# Side-chain replacements in a nanobody against a CopG family regulator

The target is a CopG family transcriptional regulator from Streptomyces.

Target sequence: MGLFSRKPKTDGTTAVTISGEELSRAAHALNRGNQKPADDLVERAGRDEGLRRSIALRILGASIDQQ

Starting nanobody, numbered sequentially along the chain: EVQLVESGGGLVQAGGSLRLSCAASGFTSSILAMDWYRQAPGKQRVVVASILSGGVTFYSNSVKGRFTISRDNAKNTVYLQMNSLKPEDTAVYYCAAELSKEIITPDPEYWGQGTQVTVSS

Predicted starting complex, target first:
Amino acid sequence: MGLFSRKPKTDGTTAVTISGEELSRAAHALNRGNQKPADDLVERAGRDEGLRRSIALRILGASIDQQ
Amino acid sequence: EVQLVESGGGLVQAGGSLRLSCAASGFTSSILAMDWYRQAPGKQRVVVASILSGGVTFYSNSVKGRFTISRDNAKNTVYLQMNSLKPEDTAVYYCAAELSKEIITPDPEYWGQGTQVTVSS
């Protein structure tokens, strides 16, 4: 935590809970051309770009694993 | 304990190249992604490249075509090959690791100490 130069942004950090099942379903839909479940998950982050990226990355990881 | 150790930073002239390394140790669970972030003086830390466990890579627009992230699974090491360096690439570069989990936060869970890259004009 803050090991090298800065305190991490853990205080007051927004977090989102997304289950492995939710990720898997969004990835499955995405692989079939339906991006809405993935978009819905990303929208849980609102305007937090770091969180949006983190969710998107996990959906894409699951999408690739299913191919 | 989990450690990420960067190396390879230094001073280089514009147009030059550097290769950063990040050795990972102590991880007991699967790593979802390894990232390179950078922080220029007075700026926020931003992601520049990521590599997923499946091998797919992502780059920020500012480095696409110039930087290449890669991984050597046998050595548990991630690399950032930086070509065509520009003064605006001057920053501390950080290796980060992201694990699979249901509670998702904006920042990766694990970070290295950082390695300075300075690009002179």

All structures and binding outcomes here are computed predictions, and none comes from an experiment.

## I104Y

In the binder's CDR3, I104 pairs its backbone with target V16 and nestles among target I18, L51, S54, I55 and R58. How does tyrosine fare here?

Result: The variant underperforms the starting design in silico and is set aside. It has no reliably modelled binding position, perhaps because the ring is too bulky for the pocket.

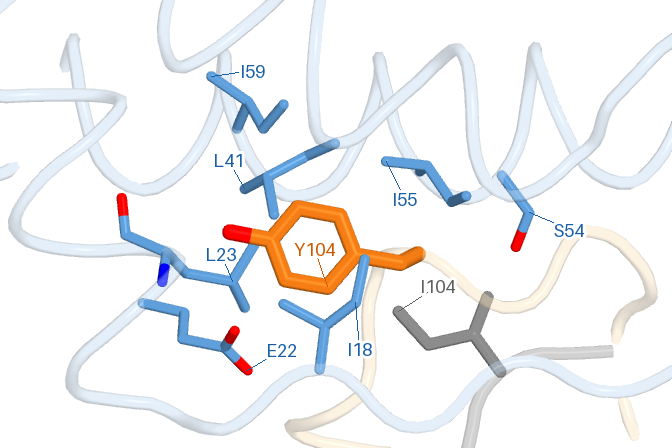
I104Y laid onto the earlier pose near target I18, S54 and I55, with the old side chain gray, the new one orange and target residues blue. The close-ups each come from a single predicted structure, whose polar contacts are dashed; the text goes by what most predictions agree on, which may be fewer bonds.

## S100W

S100 in the binder's CDR3 makes no consistent contact with the target. What happens with tryptophan?

Result: Computed binding goes up sharply, and this variant becomes the current lead. W100 lies against target L23, R58, G61 and A62, while binder E98 gains contact with target L57. The small glycine and alanine probably leave room on the helix for a broad ring.

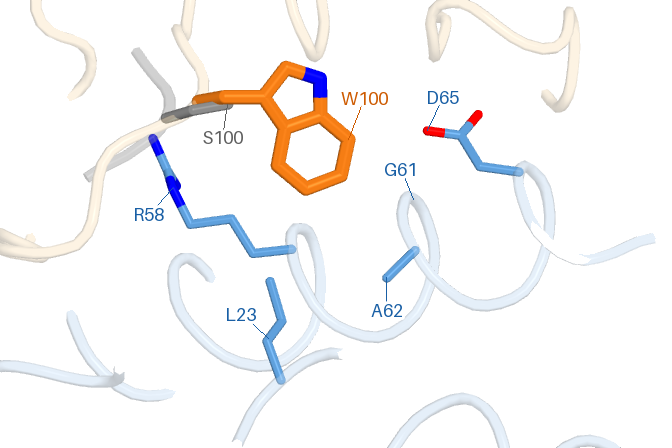
S100W with target L23, R58, G61 and A62.

## I104V

Binder I104 sits between the target strand carrying V16 and the helix carrying I55. Does trimming it to valine matter?

Result: Computed binding is essentially unchanged, and I104 stays. Valine loses target I18 but keeps the backbone bond and the helix contacts, which apparently suffice.

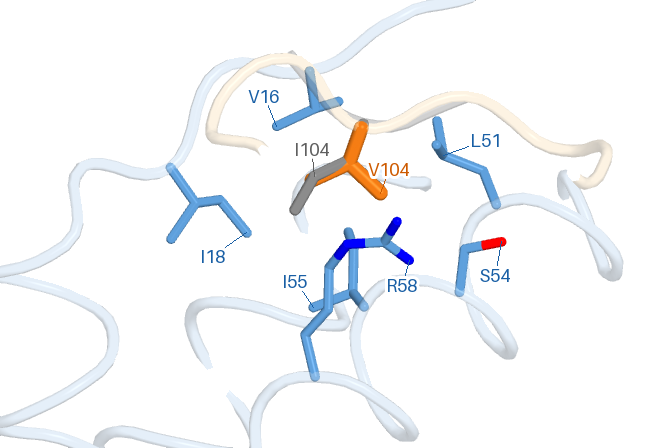
I104V with target V16, I18, L51 and I55.

## L32I

In the binder's CDR1, L32 rests against target L57 and R58. Can its isomer isoleucine take its place?

Result: The variant is far inferior by the score, so L32 remains. No dependable bound arrangement emerges. Branching closer to the backbone may fit poorly against the target helix.

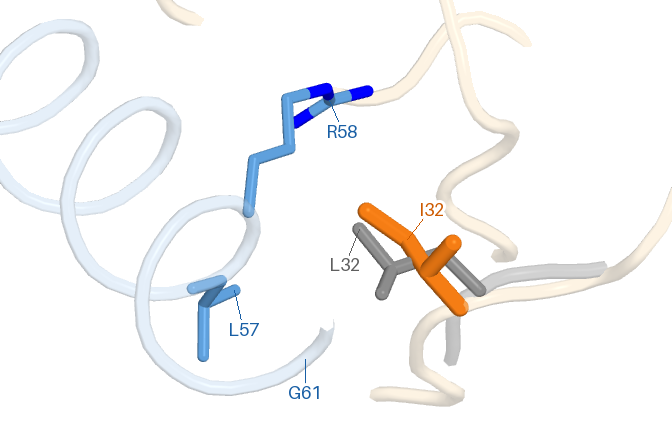
L32I with target L57, R58 and G61.

## E98R

E98 in the binder's CDR3 forms salt bridges with target R53 and R58 and touches target L57. What does reversing its charge do?

Result: The replacement is predicted to diminish binding and is dropped. R98 hydrogen-bonds to target S54 but sits near both target arginines, and binder D35 loses its salt bridge to target R53. Repulsion and lost charge pairs likely outweigh the new bond.

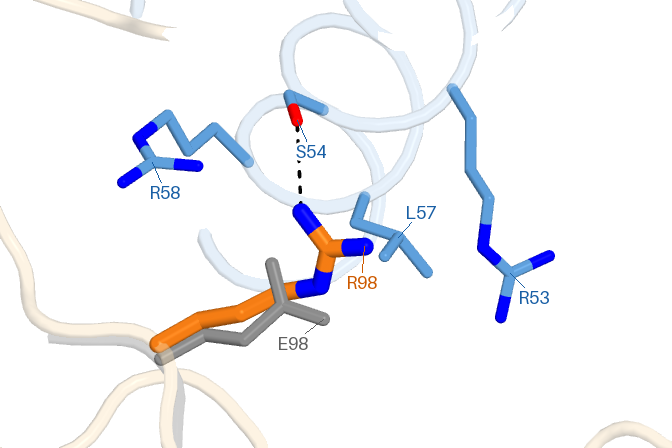
E98R with target R53, S54, L57 and R58.

## W100L

Binder W100 covers target L23, R58, G61 and A62. How does leucine, a smaller hydrophobic residue, compare?

Result: Computed binding goes down steeply, and the current lead keeps W100. Leucine only grazes target R58, which suggests that the position needs reach and area as well as hydrophobicity.

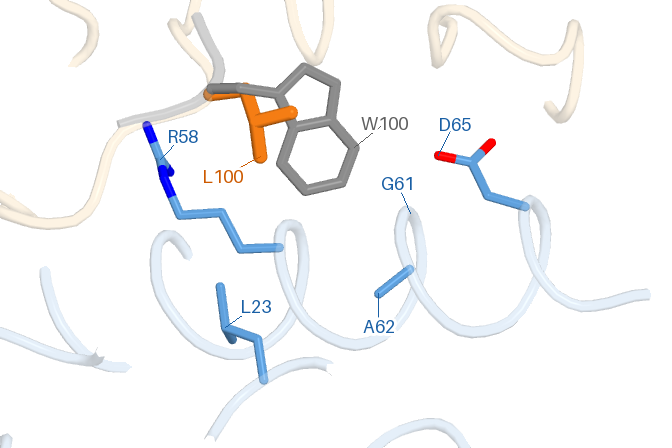
W100L with target L23, R58, G61 and A62.

## T105I

T105 in the binder's CDR3 hydrogen-bonds through its backbone to target S54. What follows if it becomes isoleucine?

Result: The replacement is computed to be highly unfavorable and is not kept. The binder's placement becomes uncertain. A backbone contact does not explain this, though the larger side chain may crowd the target helix.

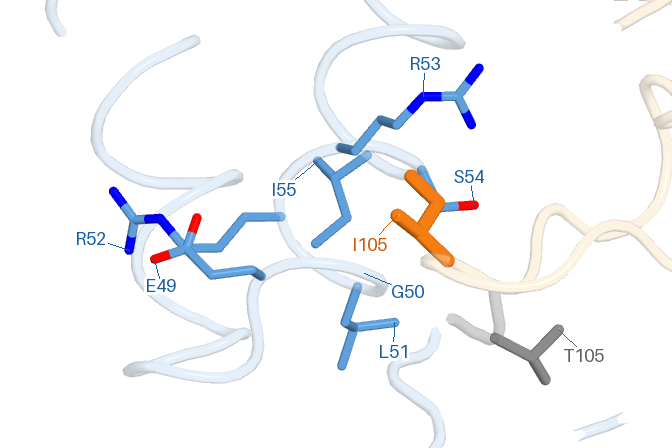
T105I laid onto the earlier pose near target G50, R53 and S54.

## P106E

P106 in the binder's CDR3 leans on target G50 and L51, at the start of a helix. Does glutamate suit this spot?

Result: The variant underperforms badly in silico, leaving the current lead in place. No convincing complex is predicted. A long, charged side chain may be hard to house here, particularly near target D48.

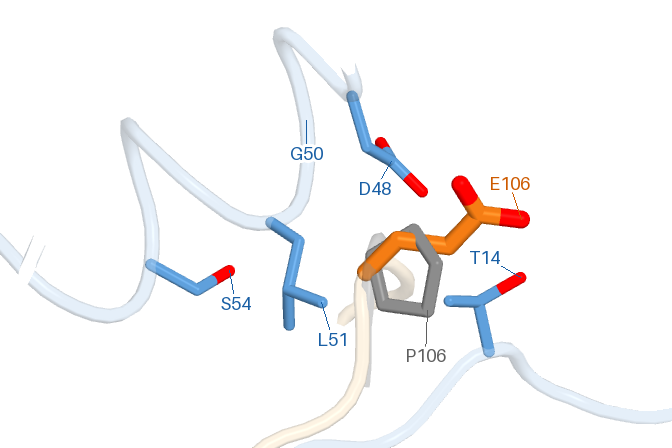
P106E with target T14, D48, G50 and L51.

## L32E

Binder L32 touches both hydrophobic L57 and positively charged R58 on the target. What is the effect of glutamate?

Result: It is predicted to diminish binding greatly and is discarded. The binder finds no well-defined position. Together with L32I, this suggests that the site depends on leucine's particular nonpolar shape.

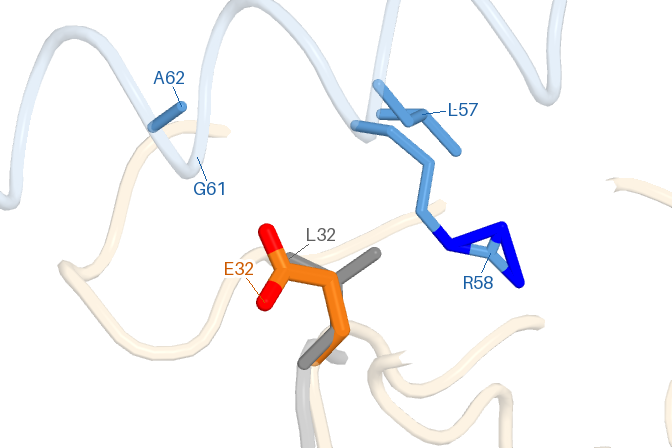
L32E with target L57, R58, G61 and A62.

## P106Q

Glutamine is about as long as glutamate but neutral. How does it do in place of binder P106, against target G50 and L51?

Result: This variant is much inferior by the score, and proline stays. Again the complex cannot be modelled with confidence. Charge alone therefore seems an unlikely cause, and side-chain length a more plausible one.

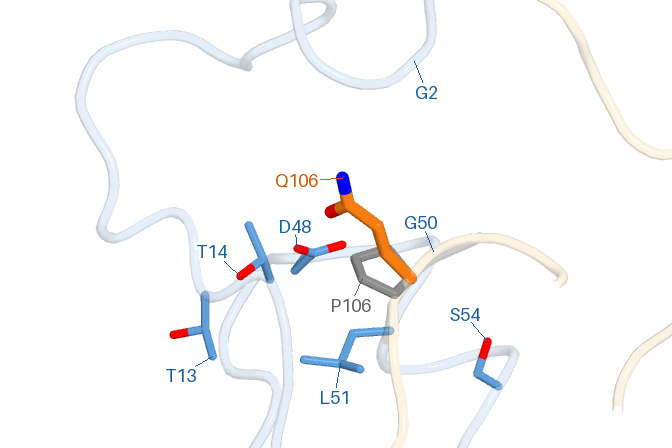
P106Q with target T14, D48, G50 and L51.

## W100Y

The double ring of binder W100 spans target L23, R58, G61 and A62. Can tyrosine do the same job?

Result: Computed binding goes down, so tryptophan is retained. Y100 gives up those contacts and merely brushes target D65. A single ring with a polar tip seems unable to cover the same patch.

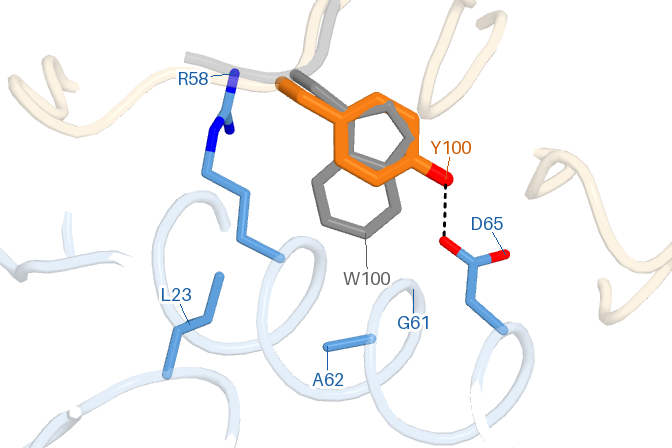
W100Y with target L23, R58, G61, A62 and D65.

## I103D

I103 in the binder's CDR3 has only glancing contact with the target strand at A15, V16 and T17. What does aspartate do here?

Result: The replacement is computed to be strongly unfavorable and is rejected. The prediction settles on no clear binding mode. Isoleucine favors an extended backbone and aspartate much less so, which may upset the strand pairing made by binder E102 and I104.

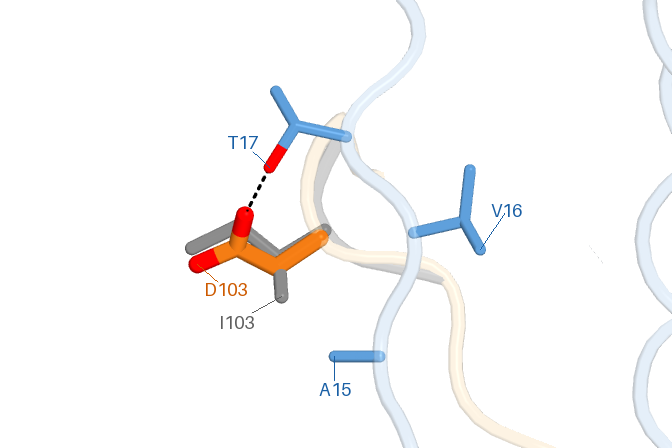
I103D with target A15, V16 and T17.

## K101G

K101 in the binder's CDR3 lies near target R58, which is also positive. What comes of removing the side chain?

Result: The variant outperforms the current lead in silico and takes its place. G101 makes only faint contact with target R58. The gain probably reflects relief from repulsion, and glycine's flexibility may also help the loop turn.

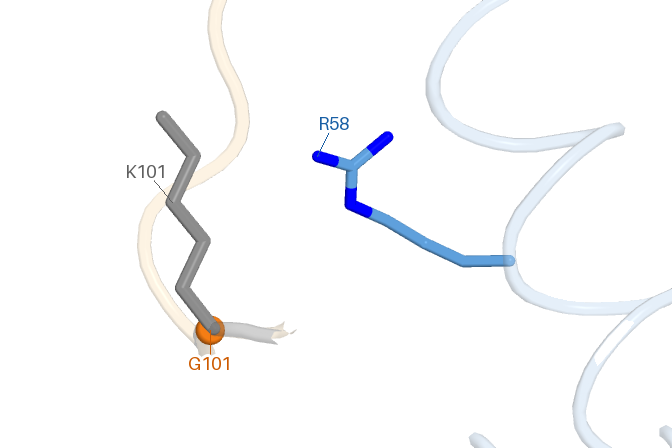
K101G with target R58.

## F58L

In the binder's CDR2, F58 rests on target L60. How does leucine compare with the aromatic ring?

Result: Leucine is superior by the score and joins the current lead. Binder L58 touches the same target L60, so the contacts do not explain the gain.

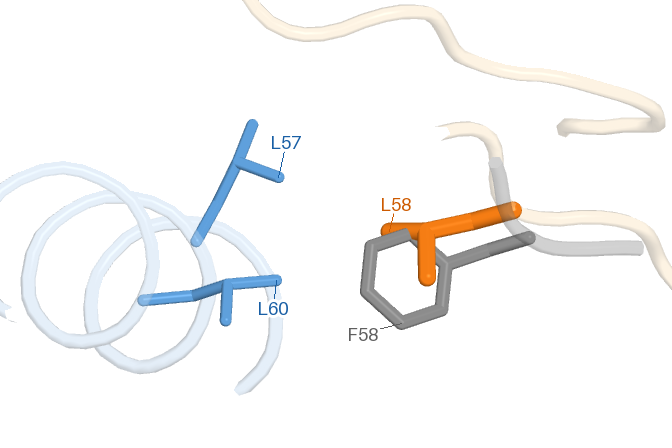
Binder F58L with target L57 and L60.

## W100D

Binder W100 still contacts target L23, G61, A62 and the positive R58. What happens with a negatively charged aspartate?

Result: Computed binding falls a long way, and W100 is kept. D100 holds no lasting contact with the target, even with its R58. Loss of the ring's buried surface is the likely cause.

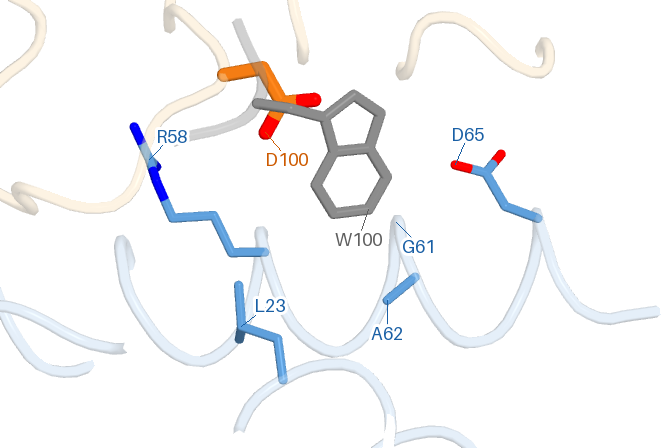
W100D with target L23, R58, G61 and A62.

## E102L

E102 in the binder's CDR3 pairs its backbone with target I18, touches target I18 and S19, and hydrogen-bonds to the backbone of target G20. How does leucine fare?

Result: The variant underperforms by a wide margin in silico, so E102 stays. Leucine preserves the backbone pairing and lies along target I18 to G20, but the bond to G20 disappears, and binder W100 loses target L23. The carboxylate probably anchors this part of the loop.

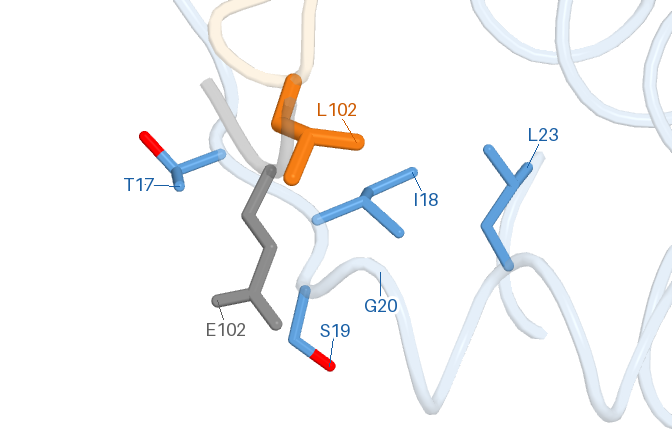
E102L with target I18, S19, G20 and L23.

## P106S

In the current lead, binder P106 touches target T14, D48, G50 and L51. What does serine do in its place?

Result: The replacement is predicted to boost binding and is carried forward. S106 keeps contact with target T14, G50 and L51 and adds hydrogen bonds to the backbone and side chain of T14. Serine offers a backbone NH and a hydroxyl that proline lacks, and is presumably small enough to fit where glutamate and glutamine do not.

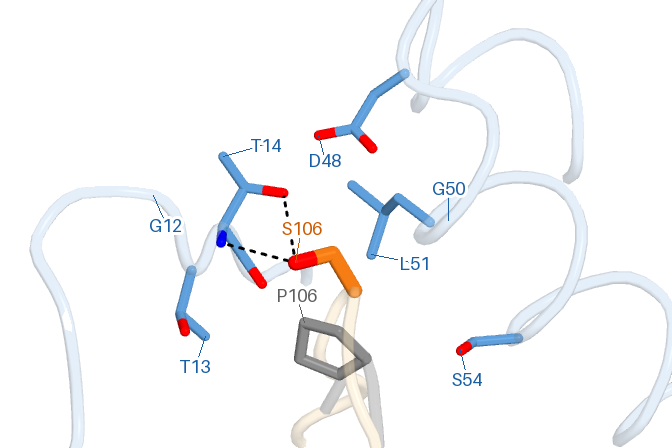
P106S with target T14, D48, G50 and L51.

## E109D

E109 in the binder's CDR3 pairs with target R58 in the starting design but has no stable target contact in the current lead. Does shortening it to aspartate matter?

Result: The two are about level by the score, and E109 remains. D109 forms a salt bridge with target R58, which may add little because binder E98 already engages that arginine.

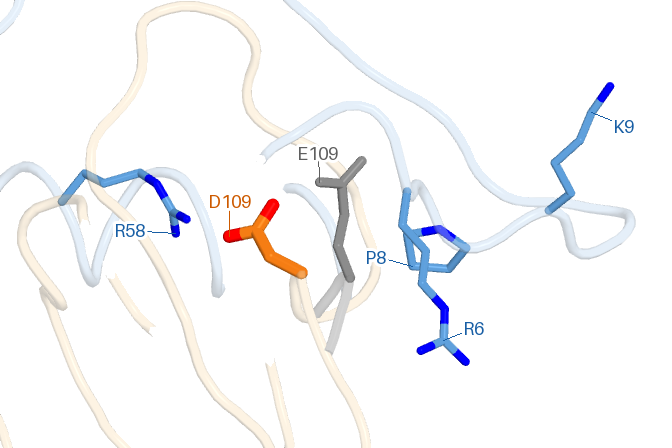
E109D with target R6, P8, K9 and R58.

## S100W, K101G, F58L and P106S together

The best design of the series carries these four replacements and is far superior to the start by the score, with a confidently predicted interface.

Final sequence: EVQLVESGGGLVQAGGSLRLSCAASGFTSSILAMDWYRQAPGKQRVVVASILSGGVTLYSNSVKGRFTISRDNAKNTVYLQMNSLKPEDTAVYYCAAELWGEIITSDPEYWGQGTQVTVSS

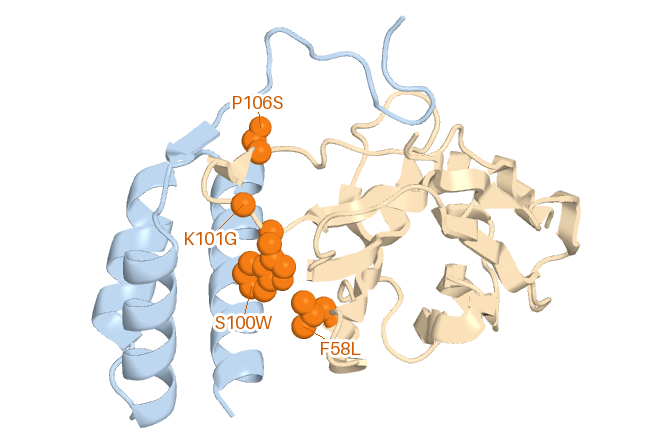
The whole final complex, with the target pale blue, the binder pale orange and the side chains that differ from the start as orange spheres.

## What this target wants from a binder

The predictions favor a CDR3 that pairs its backbone with target T14, V16 and I18 while covering the neighboring helix. On the binder, this calls for tryptophan at 100, a hydrogen-bonding glutamate at 102, isoleucine or valine at 104, and a small, polar serine at 106, with I103 and T105 retained between them.

Around target R53 and R58, the predictions favor the binder's acidic D35 and E98, and glycine over lysine at 101. The hydrophobic stripe of target L57, L60 and I64 is met by binder L32, L52, V56 and L58.

The binder changes to avoid, by these predictions, are positive charge near the target arginines, smaller residues at 100, a bulky ring at 104 and long side chains at 106. Isoleucine or glutamate at 32, leucine at 102, aspartate at 103 and isoleucine at 105 are also computed to be strongly unfavorable.